The target was replication factor A protein 3 from Mortierellaceae.

Target sequence: MSLPTTKRINSAMLQSNIGETVRFVGELKGRQDNVATFLSSDKGTVMVHMSDGAQYGTKYMEIIGTVNGDRSINEMTSSNFGHSFDLETYDAMIVKAQKFPSVFT

Starting binder: EKKEITEEEFKKLLREQVEKFKKEVKAYSEEMAKEKEEYEKYREEKRKEFKRRLAEKVFRFFEHILRRYRFRSRRLKKLFLPVLEFMLELIAAL

Computed backbone of the complex, before any changes:
Amino acid sequence: MSLPTTKRINSAMLQSNIGETVRFVGELKGRQDNVATFLSSDKGTVMVHMSDGAQYGTKYMEIIGTVNGDRSINEMTSSNFGHSFDLETYDAMIVKAQKFPSVFT
Amino acid sequence: EKKEITEEEFKKLLREQVEKFKKEVKAYSEEMAKEKEEYEKYREEKRKEFKRRLAEKVFRFFEHILRRYRFRSRRLKKLFLPVLEFMLELIAAL
Repeated sequence: MSLPTTKRINSAMLQSNIGETVRFVGELKGRQDNVATFLSSDKGTVMVHMSDGAQYGTKYMEIIGTVNGDRSINEMTSSNFGHSFDLETYDAMIVKAQKFPSVFT
Repeated sequence: EKKEITEEEFKKLLREQVEKFKKEVKAYSEEMAKEKEEYEKYREEKRKEFKRRLAEKVFRFFEHILRRYRFRSRRLKKLFLPVLEFMLELIAAL
């Protein structure tokens, strides 16, 4: 699968992407059982259902997964983004990208 | 032995043949237009794939910078988004 580029979203974009596979980057705030709570780049809260064996090893994580009807994400894979990440600038990058649908669809 | 043909019969045969030729020319023209459209669609799909791959590489590069580096000056940080946007504009124009 030359992936169709997986769309990068923030919490405000979840509603319009229900059922789609997306990329999400956020700050891990807590975990209960297999549900992780993230602070999104736009400061919203996003719940992520962790895949079996998932290890969220850094404060900032990239999550690729499908968006549920309740706007949570079912994680398919994750990547450690480190313990320091400029999430605010990242959000600005995502917002800019919306101006260029022809290069990201 | 050969039959004699009247002027009216000859004209009828000619009209029928001209109509057949018109239909054949129209069918050929329609086939060529369809083939051109299909080829143009293929070319556009390949162009979109290339733009998408290039934009993803650009975005990953800027993500990498945000993951690995801190800006030493506010001037440099202020250039971050304009440079990203400029590169995306160049890609979109390809």

All structures and effects on binding described here were computed, not measured.

## Mutant 1: positions 59 and 77

With F59→K and K77→F in place, predicted binding was worse than for the starting binder, which remained the reference. The binder's F59 had rested against target R8, M93 and F104, while its K77 had formed a salt bridge with target D86. The mutant could not be placed reliably. Burying a charge or losing the bridge could have been responsible.

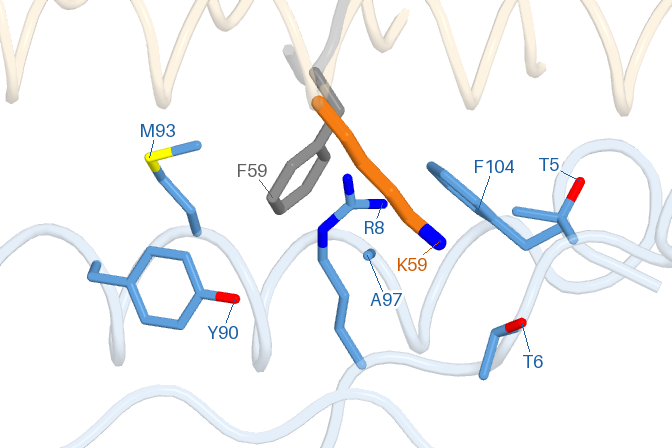
F59→K, overlaid on the reference pose, with the old side chain gray, the new one orange, and target residues including R8, M93 and F104 blue. These views use one predicted model apiece and draw its polar contacts as dashes; only those that persist from model to model count as bonds in the text.

## Mutant 2: positions 63 and 88

The pair E63→I and L88→K amounted to a predicted downgrade to binding. The binder's E63 had paired with target R8, and its L88 had touched target F100 and F104. No dependable complex emerged, plausibly because one mutation removed a salt bridge and the other put a charge against aromatic rings.

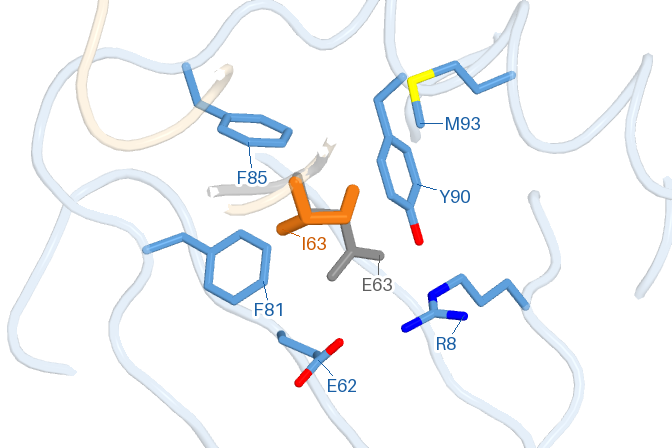
E63→I near target R8, E62 and Y90.

## Mutant 3: positions 63 and 88

Relative to the reference, E63→P with L88→K made the modelled interaction weaker. The same contacts were at stake, and the binder's placement was again uncertain. Proline may also have disturbed helix 2, although the shared L88→K could have accounted for both results.

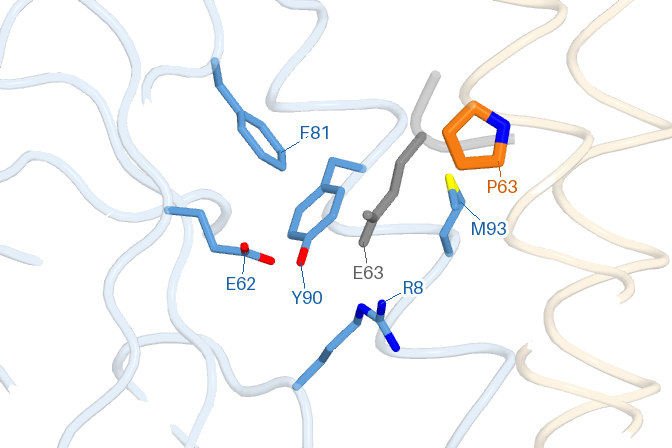
E63→P, overlaid on the reference pose, near target R8, E62 and Y90.

## Mutant 4: positions 51 and 62

Binding was evaluated for K51→R with F62→M, which together helped in the prediction. Binder position 51 traded contact with target V103 for a hydrogen bond to the backbone of target S102, an interaction well suited to arginine. Binder M62 touched target M93, as phenylalanine had.

Elsewhere, binder R52 reached target L3 and F104, and binder F59 reached target A97, while binder E85 lost its bridge to target K99. Neither mutation could be credited alone, and both entered the new reference.

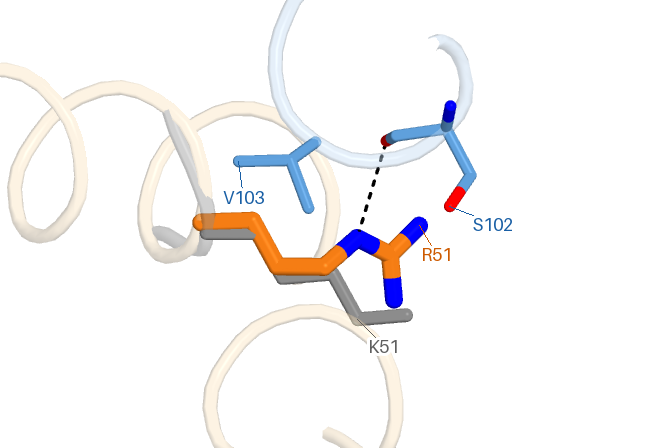
K51→R beside target S102 and V103.

## Mutant 5: position 85

With E85→L in place, the target was predicted to be engaged less well than by the reference. This helix 3 glutamate had formed a salt bridge with target K96 and touched target F100. Leucine kept only an uncharged contact with K96, suggesting that the charge was useful. Binder R52 also lost its recently gained contacts.

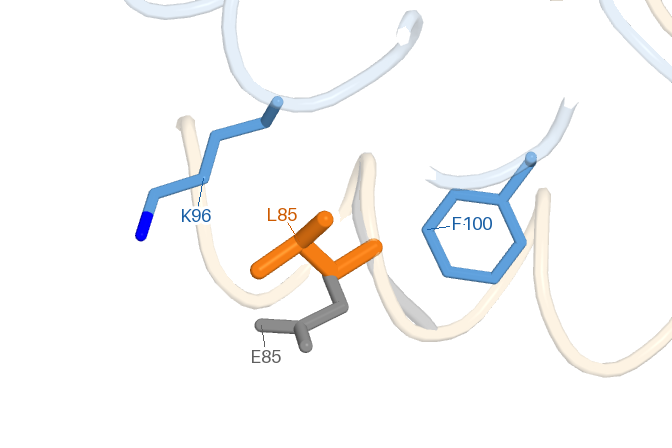
E85→L beside target K96 and F100.

## Mutant 6: positions 55 and 85

Together, A55→M and E85→W were a downgrade to computed binding. Binder M55 met target F104, as alanine had, but W85 lay against target K96 without the salt bridge or the F100 contact. Binder E56 also lost its bridge to target R23. New hydrophobic contacts elsewhere apparently did not compensate.

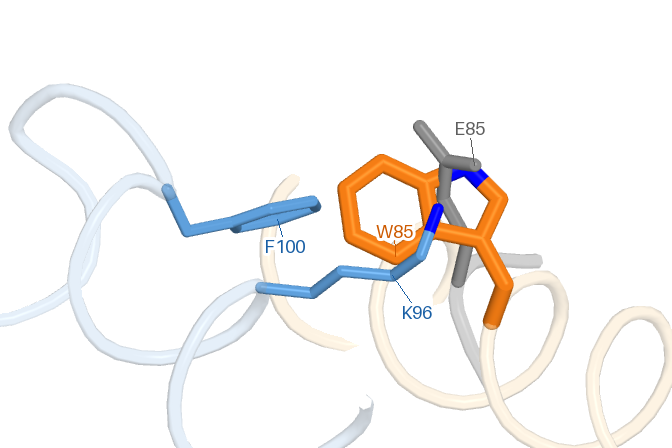
E85→W beside target K96 and F100.

## Mutant 7: position 56

Relative to the reference, E56→R made the predicted interaction far weaker. From helix 2, the glutamate had bridged target R8 and R23. The mutant had no trustworthy docked arrangement, most likely because a positive side chain facing those arginines turned attraction into repulsion.

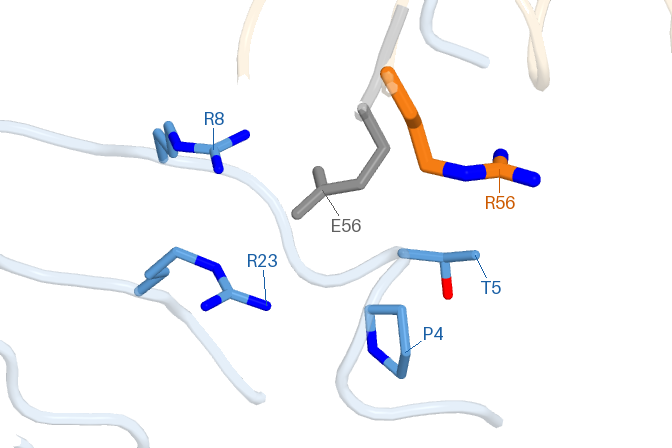
E56→R near target R8 and R23.

## Mutant 8: positions 51 and 84

When R51→S and L84→I were evaluated, they hurt predicted binding. Binder R51 had hydrogen-bonded to target S102, and binder L84 had leaned on target M93. Serine may have been too short, or β-branched isoleucine a poor fit in the helix, but the complex was too uncertain to tell.

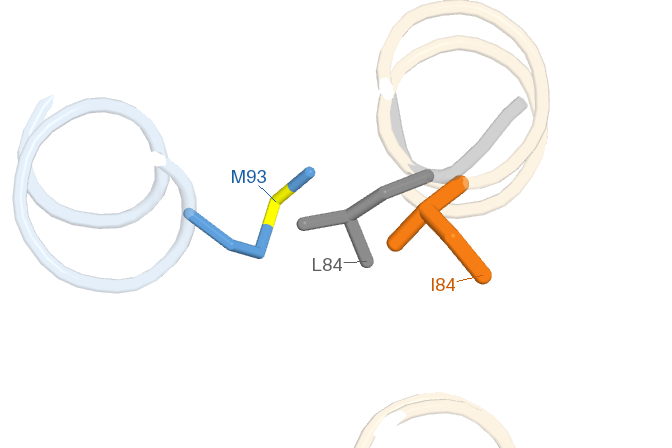
L84→I beside target M93.

## Mutant 9: positions 59 and 67

With F59→M and R67→M in place, modelled engagement of the target was better than for the reference. Binder M59 kept the phenylalanine's contacts with target R8, M93, A97 and F104. Binder M67 gave up a hydrogen bond to the backbone of target N80 but stayed against target F81 and F85.

Flexible, uncharged methionine may have suited these largely nonpolar surfaces, though neighbouring contacts were both gained and lost, and neither mutation was tested alone. This mutant became the reference.

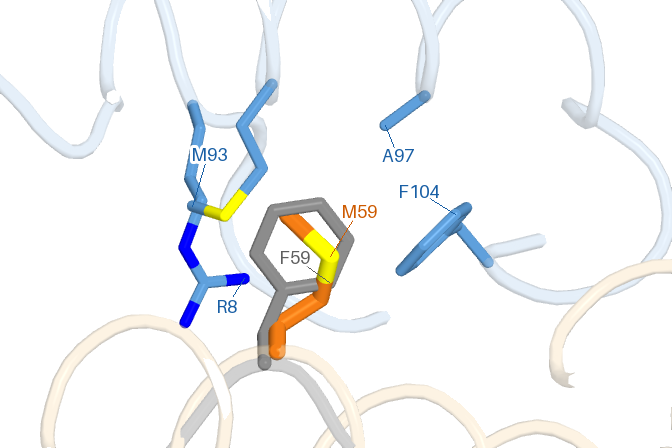
F59→M among target R8, M93, A97 and F104.

## Mutant 10: position 92

A92→L was essentially neutral for predicted binding. Alanine had only grazed target S102 and V103, whereas leucine made fuller contact with V103. That peripheral contact seemed to add little, and the reference stayed unchanged.

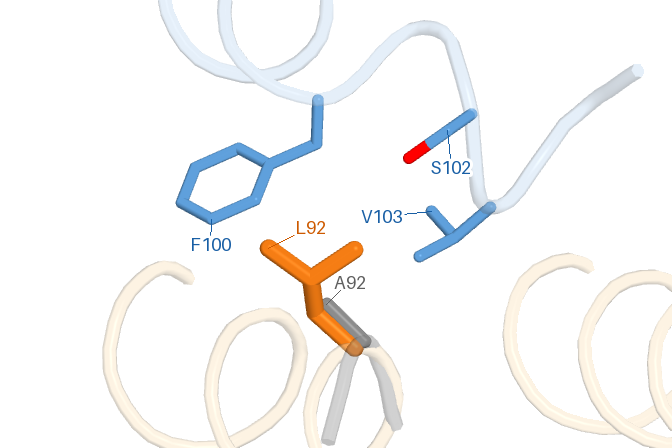
A92→L near target F100, S102 and V103.

## Mutant 11: position 39

Relative to the reference, Y39→P made the computed interaction far stronger. Neither residue at this binder loop position touched the target consistently, so direct contacts did not explain the gain. Elsewhere, binder K2 reached target S84, and binder M62 regained a contact with target M93 that had been lost in mutant 9. Proline restricts the backbone and may have favored a better-fitting conformation. The mutation was carried into the new reference.

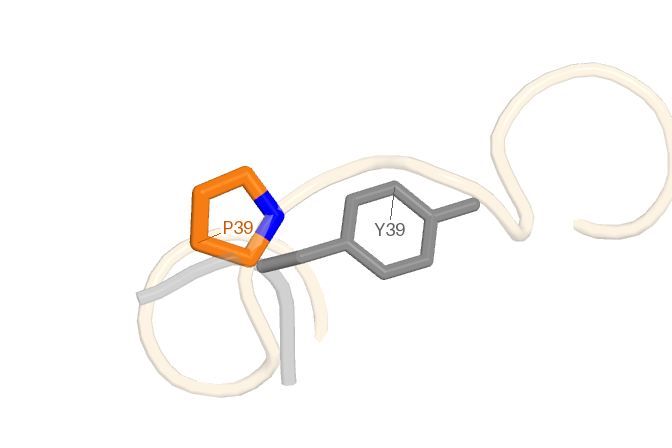
Y39→P, with no target residue close enough to draw.

## Mutant 12: positions 21 and 71

Binding was modelled for F21→V with F71→L, which neither helped nor hurt appreciably. Neither binder position, in helix 1 and strand 2 respectively, had lasting contact with the target before or after. That may explain why smaller side chains were tolerated, but they were not kept.

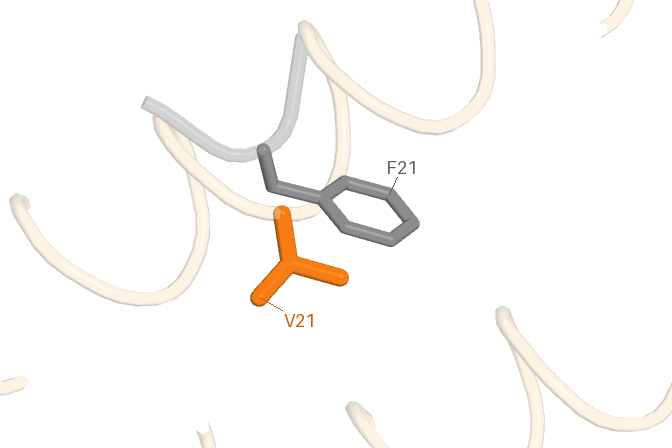
F21→V, with no target residue close enough to draw.

## Mutant 13: positions 2 and 57

With K2→Q and K57→I in place, the target was predicted to be engaged about as well as by the reference. Binder Q2 kept the loop's contact with target S84 and added a hydrogen bond to its backbone, while position 57 made no steady contact in either form. An exposed hydrogen bond competes with water, which may have limited its value. Neither mutation was adopted.

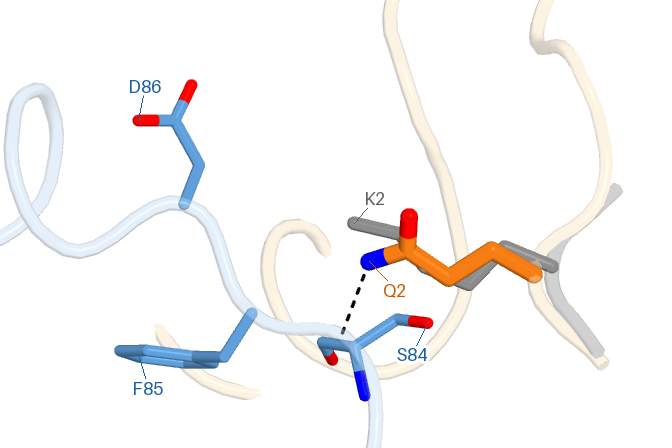
K2→Q near target S84, F85 and D86.

## Mutant 14: positions 1 and 2

The pair E1→S and K2→Q was neutral for expected binding. Binder Q2 again hydrogen-bonded to target S84, and the binder's first residue found no stable partner as either glutamate or serine. The reference was retained.

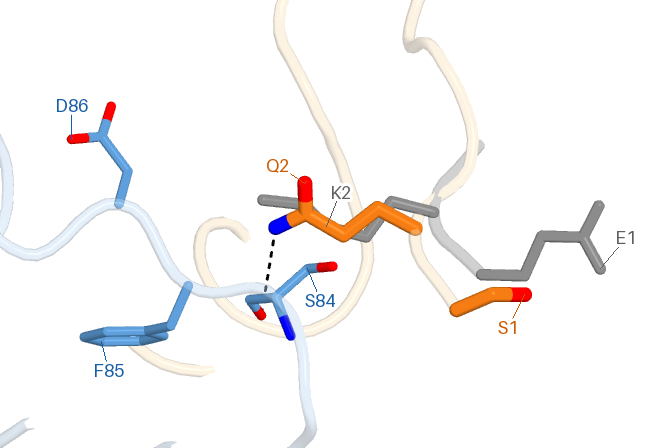
K2→Q and E1→S, shown with target S84, F85 and D86.

## Mutant 15: positions 2 and 71

Relative to the reference, K2→Q with F71→L made the predicted interaction neither stronger nor weaker. This time binder Q2 touched target S84 without the hydrogen bond, and binder L71 stayed out of the interface. Added contacts from helix 3 to target K96 and A97 brought no evident benefit, and the pair was dropped.

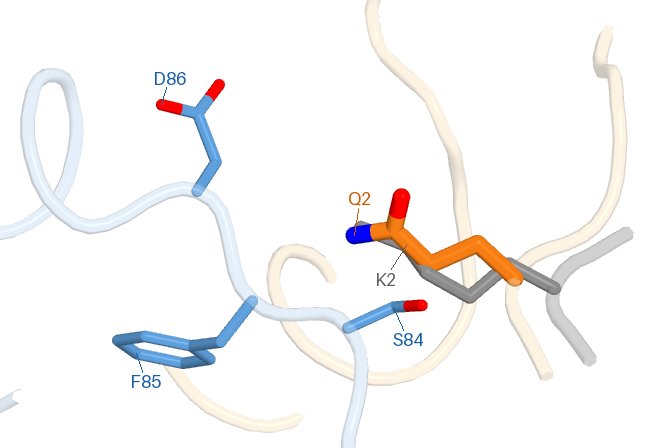
K2→Q beside target S84, F85 and D86.

## Mutant 16: positions 48 and 55

Binding was computed for K48→R with A55→G, which left it about the same. Binder R48 settled against target T105, which lysine had only brushed, while G55 lost most of alanine's contact with target V103 and F104. Binder R51 also recovered its hydrogen bond to target S102, by then absent from the reference. Gains and losses may have cancelled, and the reference stood.

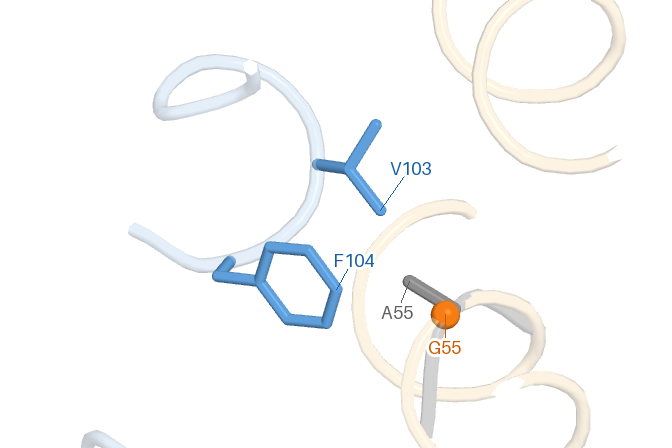
A55→G beside target V103 and F104.

## What the predictions favor

The best design was mutant 11, carrying Y39→P, K51→R, F59→M, F62→M and R67→M. Its interface was modelled with confidence, and its predicted binding was far better than the starting binder's.

Final binder: EKKEITEEEFKKLLREQVEKFKKEVKAYSEEMAKEKEEPEKYREEKRKEFRRRLAEKVMRFMEHILMRYRFRSRRLKKLFLPVLEFMLELIAAL

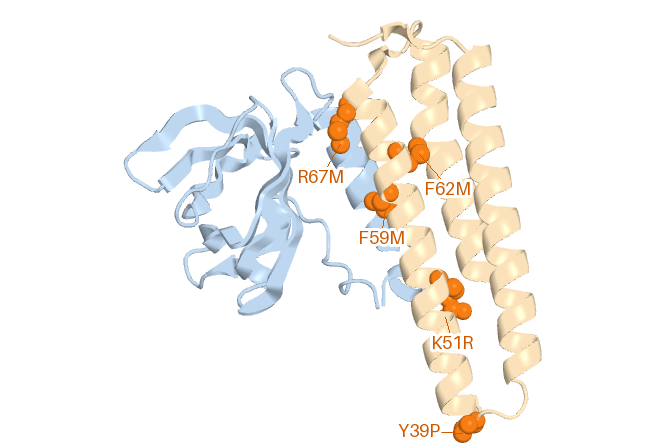
The final complex, with the target pale blue, the binder pale orange, and side chains that differ from the start as orange spheres.

The predictions favor a hydrophobic face on binder helices 2 and 3. The binder's M59, M62, F80, L81 and L84 surround target M93, its L66 and M67 cover the patch around target F85, and its A55, L88 and I91 meet the stretch from target F100 to F104.

Around that face, they favor complementary charges, most clearly an acid at binder position 56 for target R8 and R23, and another at 85 for target K96. The bridges from binder E63 and K77 to target R8 and D86 also look worth keeping, though those residues were only changed in double mutants. Away from the interface, proline is favored at binder position 39.

The changes to avoid are a positive charge at binder position 56, a hydrophobic replacement at 85, and probably lysine at the nonpolar positions 59 and 88. Extra contacts at the rim, as at binder positions 2 and 92, offer little predicted gain.